# Designing a nanobody against a DUF6673 family protein

Our target is a DUF6673 family protein from Paraclostridium bifermentans, or possibly one domain of it. The site is a mostly helical surface that mixes charged and hydrophobic side chains, with a loop alongside.

The target sequence: MIKINGVELEFDAYDADQIEKIEKVSKKIDEIDIPEGSSWSQIIRLRCEGIFNFFDTVFGEGTAYKVFEGKANLTKCNLILADFLDQAGEEIKKTNEEMDKRFNKFSPNRAQRRAKK

The starting nanobody: QVQLQESGGGLVQPGGSLRLSCAASGFISVAKAMGWFRQAPGKEREFVAASSSTGRNTNYADSVKGRFTISTDNAKNTVYLQMNSLNSGDTAVYYCAAFSALRQYLGFNEDYIYWGQGTQVTVSS

Predicted starting complex, target first:
Amino acid sequence: MIKINGVELEFDAYDADQIEKIEKVSKKIDEIDIPEGSSWSQIIRLRCEGIFNFFDTVFGEGTAYKVFEGKANLTKCNLILADFLDQAGEEIKKTNEEMDKRFNKFSPNRAQRRAKK
Amino acid sequence: QVQLQESGGGLVQPGGSLRLSCAASGFISVAKAMGWFRQAPGKEREFVAASSSTGRNTNYADSVKGRFTISTDNAKNTVYLQMNSLNSGDTAVYYCAAFSALRQYLGFNEDYIYWGQGTQVTVSS
């Protein structure tokens, strides 16, 4: 469980479907199309909507409204997304340590943590 | 596309210090982490350090802990690597990388990493 802005979100570091959604939507946030000539307020809304879509896609429709209440404040949206990702990273660390203790096997996963050529 | 440009490499004596910089062109959201890898001649590219967009989550390879410090600009378009107490084992091409924030914990895959061009660091007397 991760708590963000008073909302409890179910996160499972070893749920392949959830992790895949997080990675795909994180990529989509970088790829948001900002039309040339957009005003600053339009840019703010588009980027916030990308963050709303992140939470709705990963945790279900309506999640972003619970977390953000429809408020398109880019600073707050970025901070909340960053806080969620920090907490998710800590949960992955904890889960990896627990799985390592339980199975006492480390060699197969070390090669995946290095970059491939 | 996002492009990463490293700077600050060079020749340094053992025990010396260097500060690497990596500037991103294009948009990088808070959903990305940034970090550094290195590749010595004849060796595989290896992880050095990474930081989340907030700077609150940092990770270091065991070989550099206590000697290297990663930091980020608050605008997160630039990441720095302060390298102290350098030794010959640190000689390598250093690559800046940007990747999904959770990849630093899940393992790296080339499909999820944007790479810089690399900057040479050489430690010799």

We number each chain sequentially, without an antibody numbering scheme. Every structure here is a prediction, and every verdict on binding is computed from those structures rather than measured.

At the outset, the binder's CDR1 loop lies near target Asp30 and Leu81, CDR2 faces target Asp83 and Asp86, and CDR3 reaches from target Glu23 across to Ile92. A script picks the substitutions, and we compare each trial with the working design, the best one so far.

## Trial 1: Ala31→Gly + Arg56→Gly + Arg103→Glu

These substitutions are predicted to weaken binding. In CDR1, Gly31 gives up alanine's contact with target Ser26. In CDR2, Gly56 loses the salt bridges to target Asp83 and Asp86, and neighbouring hydrogen bonds to Asp86 go too. In CDR3, Glu103 replaces a salt bridge to target Glu23 with a like charge nearby. Any of these could contribute, and we keep the starting design.

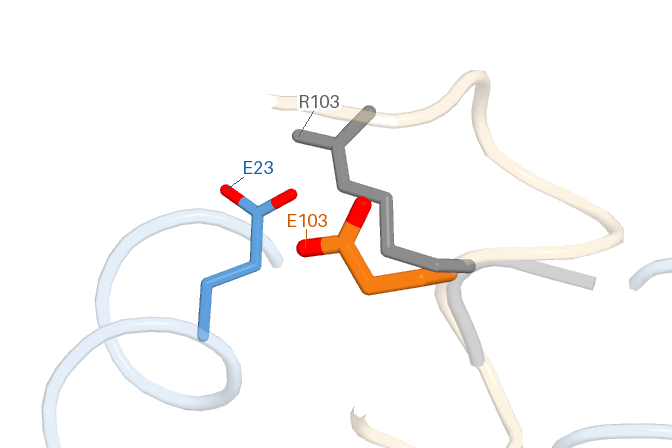
Arg103→Glu beside target Glu23, with the old side chain gray, the new one orange and the target blue. These views use one predicted model apiece and draw its polar contacts as dashes; the text goes by what most predictions agree on, which may be fewer bonds.

## Trial 2: Ile28→Asp + Ala101→Val + Tyr105→Glu

By the model, this variant is far less likely to bind. Originally, CDR1's Ile28 only grazes target Asp30, while in CDR3, Ala101 rests against target Leu85 and Tyr105 covers target Gly89, Ile92 and Lys93. Losing that aromatic ring may be costly, but the variant cannot be placed reliably, so we have no new contacts to inspect. We set it aside.

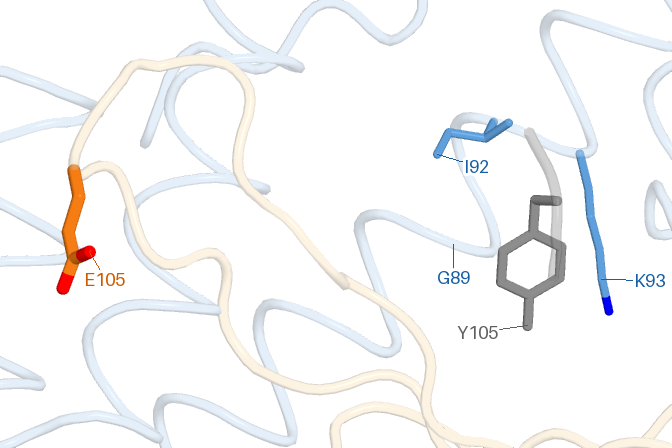
Tyr105→Glu laid onto the earlier design's pose, with target Gly89, Ile92 and Lys93.

## Trial 3: Phe27→Pro + Ile28→Met

This CDR1 pair scores below the working design. The binder's Phe27 lies against target Asp30 and Arg47, whereas proline only brushes Arg47. Met28 finds no lasting contact. The missing ring is a plausible cause, although proline also constrains the backbone. Neither substitution stays.

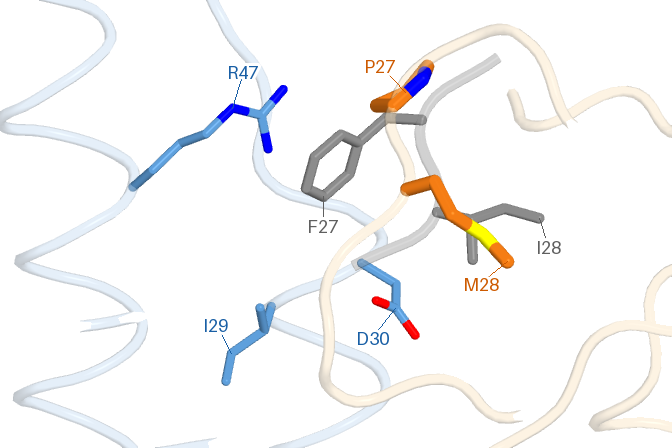
Phe27→Pro + Ile28→Met near target Ile29, Asp30 and Arg47.

## Trial 4: Lys32→Tyr + Arg56→Val

Predicted binding weakens. The binder's Tyr32 still touches target Asp30, and Val56 still touches target Asp86, but the salt bridges made by lysine and arginine are gone. That suggests these acidic spots want charged partners, and we discard the pair.

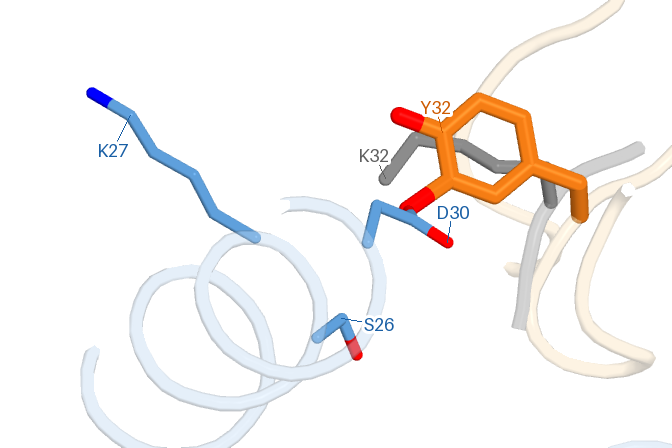
Lys32→Tyr with target Ser26, Lys27 and Asp30.

## Trial 5: Arg103→Glu + Leu106→Thr + Tyr112→Asp

The model finds this CDR3 variant more likely to bind. Glu103 gives up the salt bridge to target Glu23 and sits loosely near target Lys27. Thr106 trades leucine's contact with target Ile92 for a hydrogen bond to Glu23. Asp112 forms a salt bridge with Lys27, where tyrosine only skimmed Glu23.

A more acidic loop plausibly suits that lysine. Notice that Glu103 also appears in trial 1, with different companions and the opposite result. We carry all three forward without crediting any one.

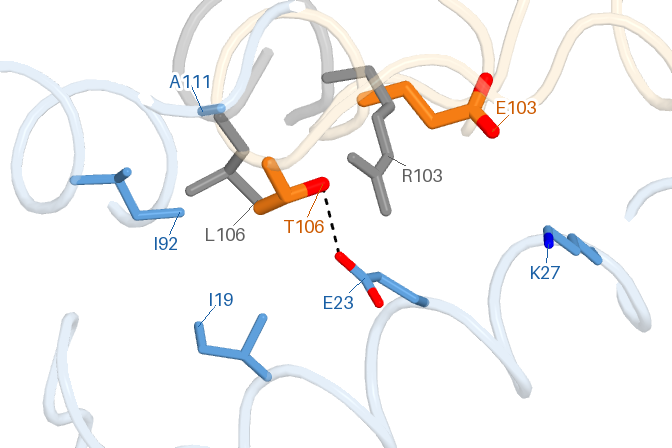
Leu106→Thr + Arg103→Glu, with target residues including Glu23, Lys27 and Ile92.

## Trial 6: Asn109→Trp

Tryptophan here lowers the predicted chance of binding. In CDR3, Asn109 lightly touches target Lys27, and its replacement just reaches target Arg114 as the nanobody shifts. Perhaps the bulky ring disturbs the fit without finding a surface of its own. We keep asparagine.

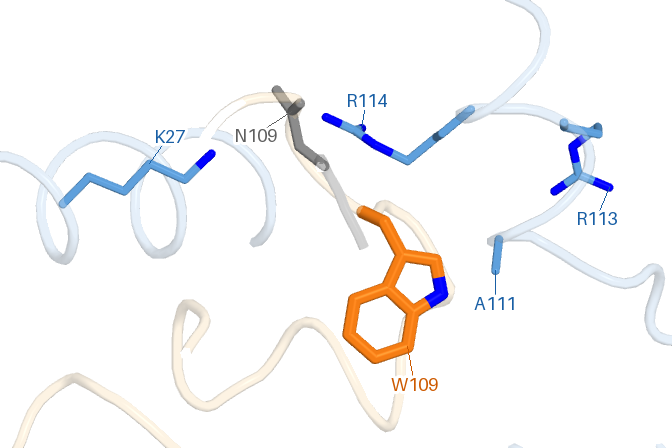
Asn109→Trp with target Lys27, Ala111, Arg113 and Arg114.

## Trial 7: Arg56→Thr + Asn109→Gly + Ile113→Val

This combination scores below the working design. The binder's Thr56 cannot reproduce arginine's salt bridges to target Asp83 and Asp86. In CDR3, Gly109 only grazes target Lys117, and Val113, like isoleucine, has no stable partner. The nanobody moves and gains framework contacts, which apparently do not compensate. We drop all three.

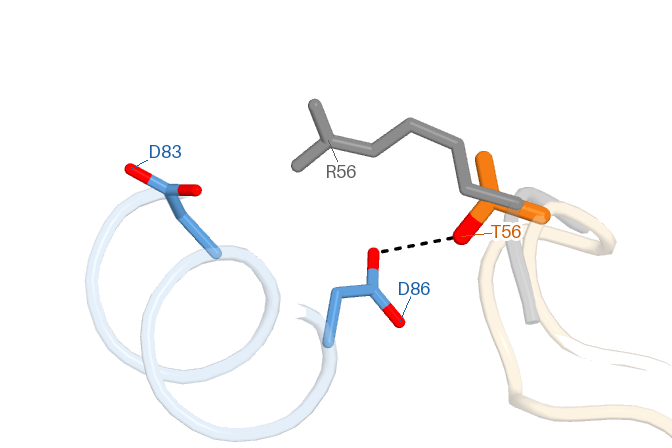
Arg56→Thr beside target Asp83 and Asp86.

## Trial 8: Ala31→Lys + Ser100→Asn + Glu110→Pro

Together these are expected to weaken binding. The binder's Lys31 gains a salt bridge to target Asp30 that alanine cannot make, but the pose shifts, and binder Lys32 loses its packing against that same aspartate. In CDR3, Asn100 stays at the edge of target Lys27, and Pro110 loses a faint contact with the target loop. A new salt bridge is no guarantee of progress, and the working design stands.

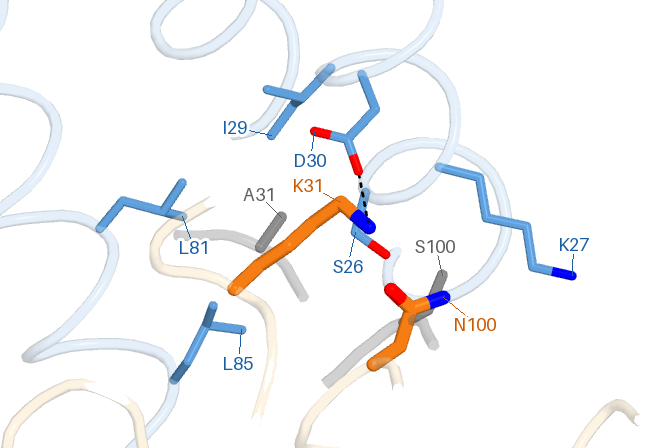
Ala31→Lys + Ser100→Asn, with target residues including Ser26, Lys27 and Asp30.

## Trial 9: Lys32→Arg + Ile113→Asn

This pair is predicted to strengthen binding. The binder's Arg32 keeps the salt bridge to target Asp30 and also lies along target Lys27. Asn113 hydrogen-bonds to Lys27, where isoleucine had no regular contact. Binder Asp112 loses its salt bridge, while Arg56 gains one to target Glu90. Engaging Lys27 from two loops may explain the gain, and both substitutions join the working design.

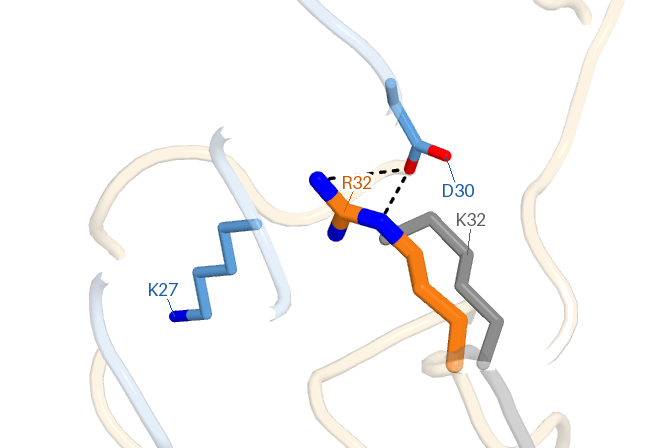
Lys32→Arg with target Lys27 and Asp30.

## Trial 10: Val30→Glu

By the model, glutamate makes binding less likely. Like valine, it sits against target Asn78, Leu81 and Ala82, so this CDR1 position keeps its neighbours. The likely cost is an unpaired charge on a largely nonpolar patch. Binder Arg56 also loses its bridge to target Glu90. Valine stays.

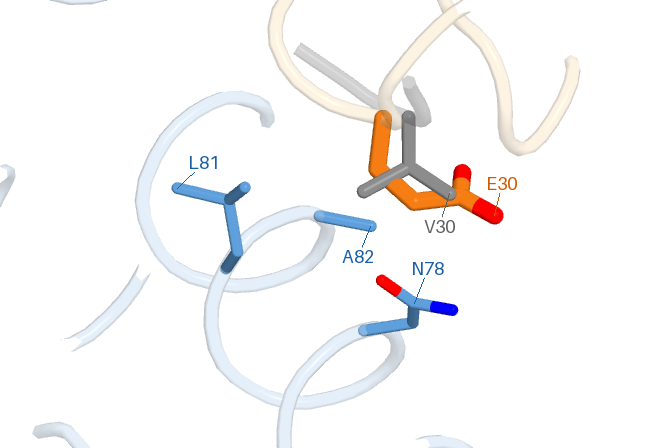
Val30→Glu against target Asn78, Leu81 and Ala82.

## Trial 11: Arg32→Trp + Asn57→Thr

Predicted binding falls sharply. The binder's Trp32 still contacts target Lys27, but offers Asp30 a hydrogen bond in place of a salt bridge. In CDR2, Thr57 touches target Asp86 without asparagine's hydrogen bonds to its side chain and backbone. Both acidic spots lose polar interactions, so either change could be responsible. We take neither.

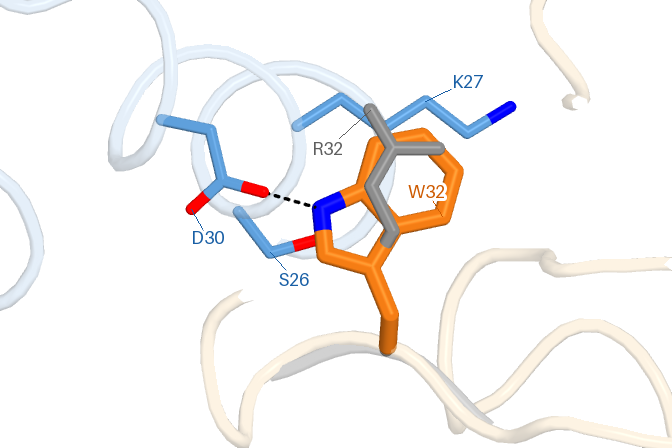
Arg32→Trp with target Ser26, Lys27 and Asp30.

## Trial 12: Phe108→Ile

Isoleucine scores above the working design. Both the old and new CDR3 side chains make only glancing contact with target Ala115 and Lys116, so the contacts do not explain the improvement. We carry Ile108 forward.

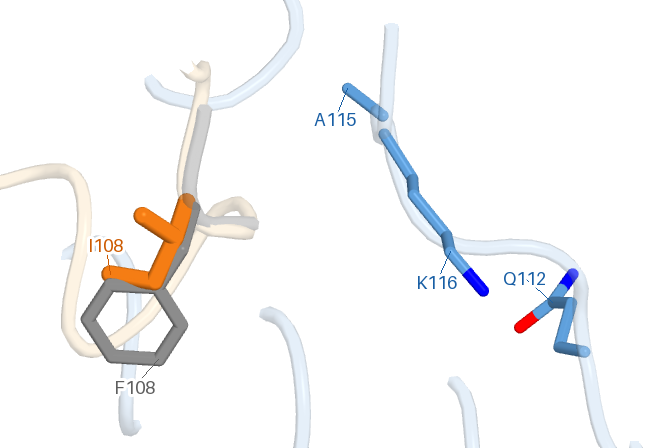
Phe108→Ile near target Gln112, Ala115 and Lys116.

## Trial 13: Val30→Ile + Ser53→Arg

The model rates this variant less likely to bind. The binder's Ile30 keeps target Asn78 and Leu81 but loses Ala82. In CDR2, Arg53 finds no steady partner, where serine skimmed Ala82. Nearby, binder Arg56 loses its bridges to target Asp83 and Glu90, so the larger side chains may unsettle this region. The working design is unchanged.

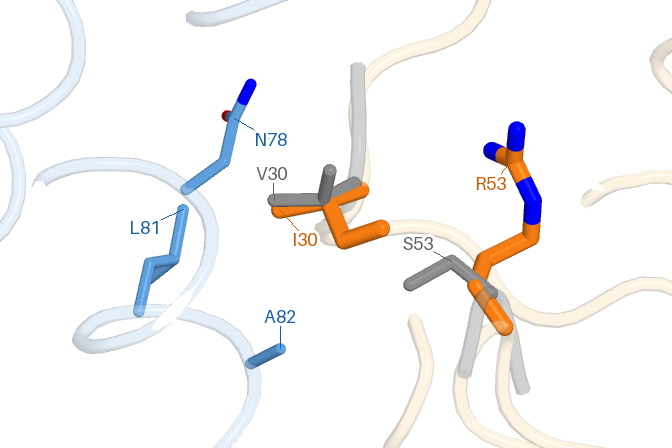
Val30→Ile + Ser53→Arg near target Asn78, Leu81 and Ala82.

## Trial 14: Arg32→Lys + Asn113→Ile

Reversing trial 9 is predicted to weaken binding greatly. The binder's Lys32 still pairs with target Asp30, but both positions let go of target Lys27, and the pose shifts. The returning salt bridge from binder Asp112 to Lys27 seems insufficient. We retain Arg32 and Asn113, whose separate contributions this trial cannot resolve.

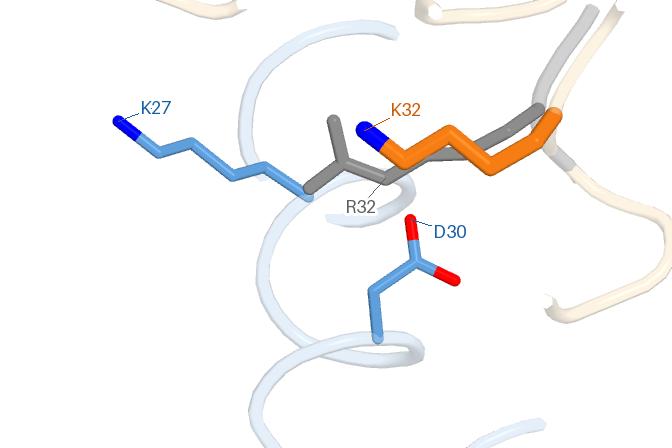
Arg32→Lys beside target Lys27 and Asp30.

## Trial 15: Ser100→Gly + Asn109→Asp

This variant scores about level with the working design. The binder's Gly100 gives up serine's close contact with target Glu23 and Lys27, while Asp109 turns a marginal position into a salt bridge with target Lys116. Gain and loss may cancel, or both may matter little. We adopt neither.

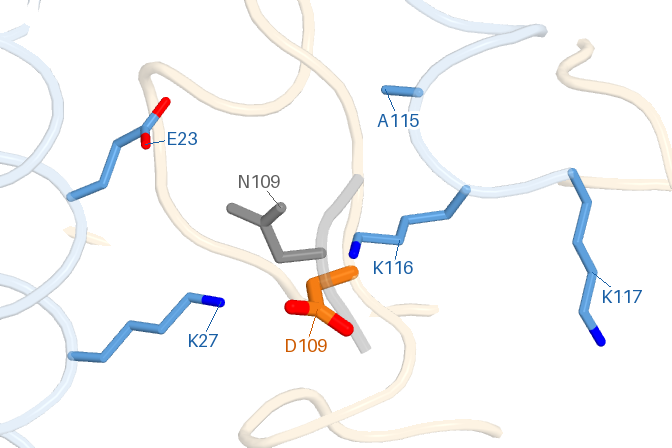
Asn109→Asp with target residues including Lys27, Ala115 and Lys116.

## Trial 16: Ser100→Asn + Leu102→His

Binding becomes much less likely, by the model. The binder's Leu102 nestles among target Ile22, Ala88 and Ile92. The more polar histidine keeps Ile22 and meets Glu23, but leaves the other two. Asn100 moves from target Glu23 and Lys27 to Ser26, and several CDR1 contacts disappear. Lost hydrophobic packing is a reasonable suspect, though not isolated here. We discard both.

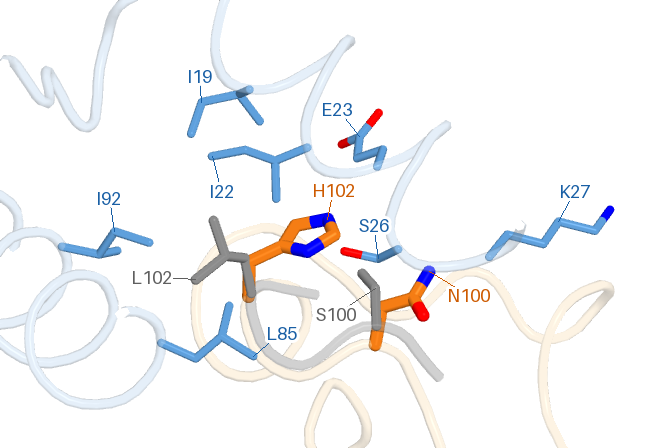
Leu102→His + Ser100→Asn, with target residues including Ile22, Glu23, Ser26 and Ile92.

## Trial 17: Arg32→Tyr

On its own, this substitution scores far below the working design. Tyrosine still lies against target Lys27 and Asp30, but the salt bridge is gone, as is binder Asp111's backbone hydrogen bond to Lys27. Together with the earlier aromatic variants, this suggests that position 32 needs a positive charge as well as reach. Arginine remains.

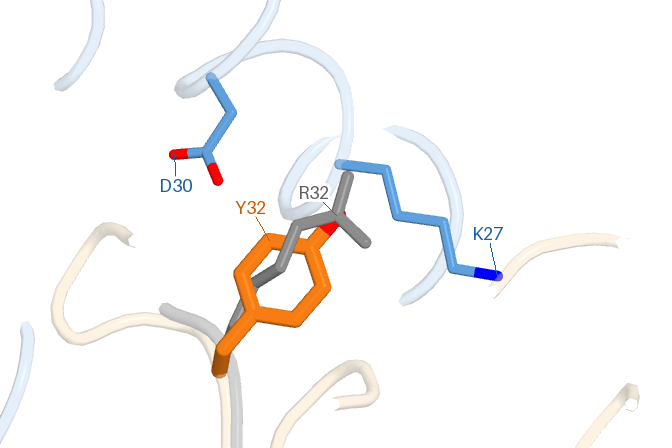
Arg32→Tyr with target Lys27 and Asp30.

## Trial 18: Glu103→Ile

The model predicts a large loss of binding. In the working design, Glu103 now rests against target Glu23 and forms a salt bridge with Lys27. Isoleucine holds neither, the pose shifts, and binder Ser100 loses both residues too. In this version of CDR3, glutamate appears to help seat the loop, so we keep it.

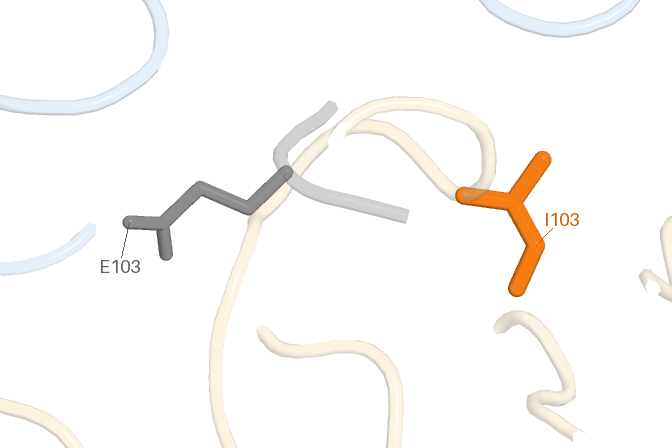
Glu103→Ile with the old binder laid onto the new pose, and no target residue close enough to be drawn.

## The final design and what the target asks for

The best design comes from trial 12 and carries Lys32→Arg + Arg103→Glu + Leu106→Thr + Phe108→Ile + Tyr112→Asp + Ile113→Asn. It scores far above the starting nanobody, with a confidently predicted interface, though whether it really binds is unknown.

Its sequence: QVQLQESGGGLVQPGGSLRLSCAASGFISVARAMGWFRQAPGKEREFVAASSSTGRNTNYADSVKGRFTISTDNAKNTVYLQMNSLNSGDTAVYYCAAFSALEQYTGINEDDNYWGQGTQVTVSS

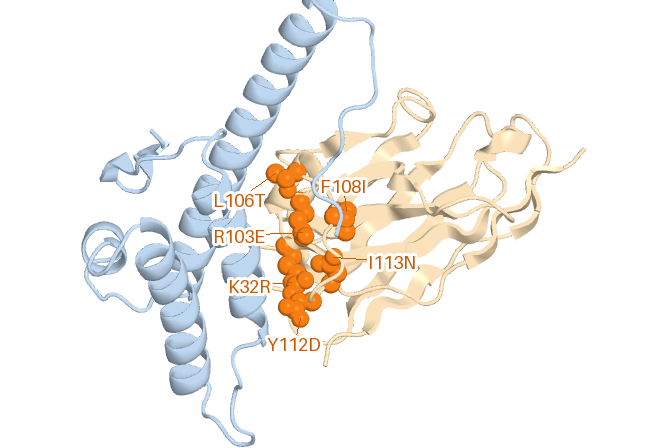
The final complex, with the target pale blue, the binder pale orange and the side chains that differ from the start as orange spheres.

The predictions favor matching charge to each part of this surface. Target Asp30 wants a positive partner at binder position 32, with arginine also reaching target Lys27. That lysine is best surrounded by acidic and polar groups, here Glu103, Asp112 and Asn113, while binder Thr106 hydrogen-bonds to target Glu23. Across the site, target Asp83, Asp86 and Glu90 are served by binder Arg56, with hydrogen bonds to Asp86 from Ser52, Thr54 and Asn57.

The predictions also favor keeping the nonpolar contacts: binder Val30 against target Leu81 and Ala82, Leu102 among target Ile22, Ala88 and Ile92, and the rings of binder Phe27 and Tyr105. Ile108 is preferred to phenylalanine, for reasons that remain unclear.

The clearest things to avoid, each tested alone, are tyrosine at binder position 32, isoleucine at 103, glutamate at 30 and tryptophan at 109. Replacing Arg56, Leu102, Phe27 or Tyr105 also looks risky, although that evidence comes only from combined substitutions.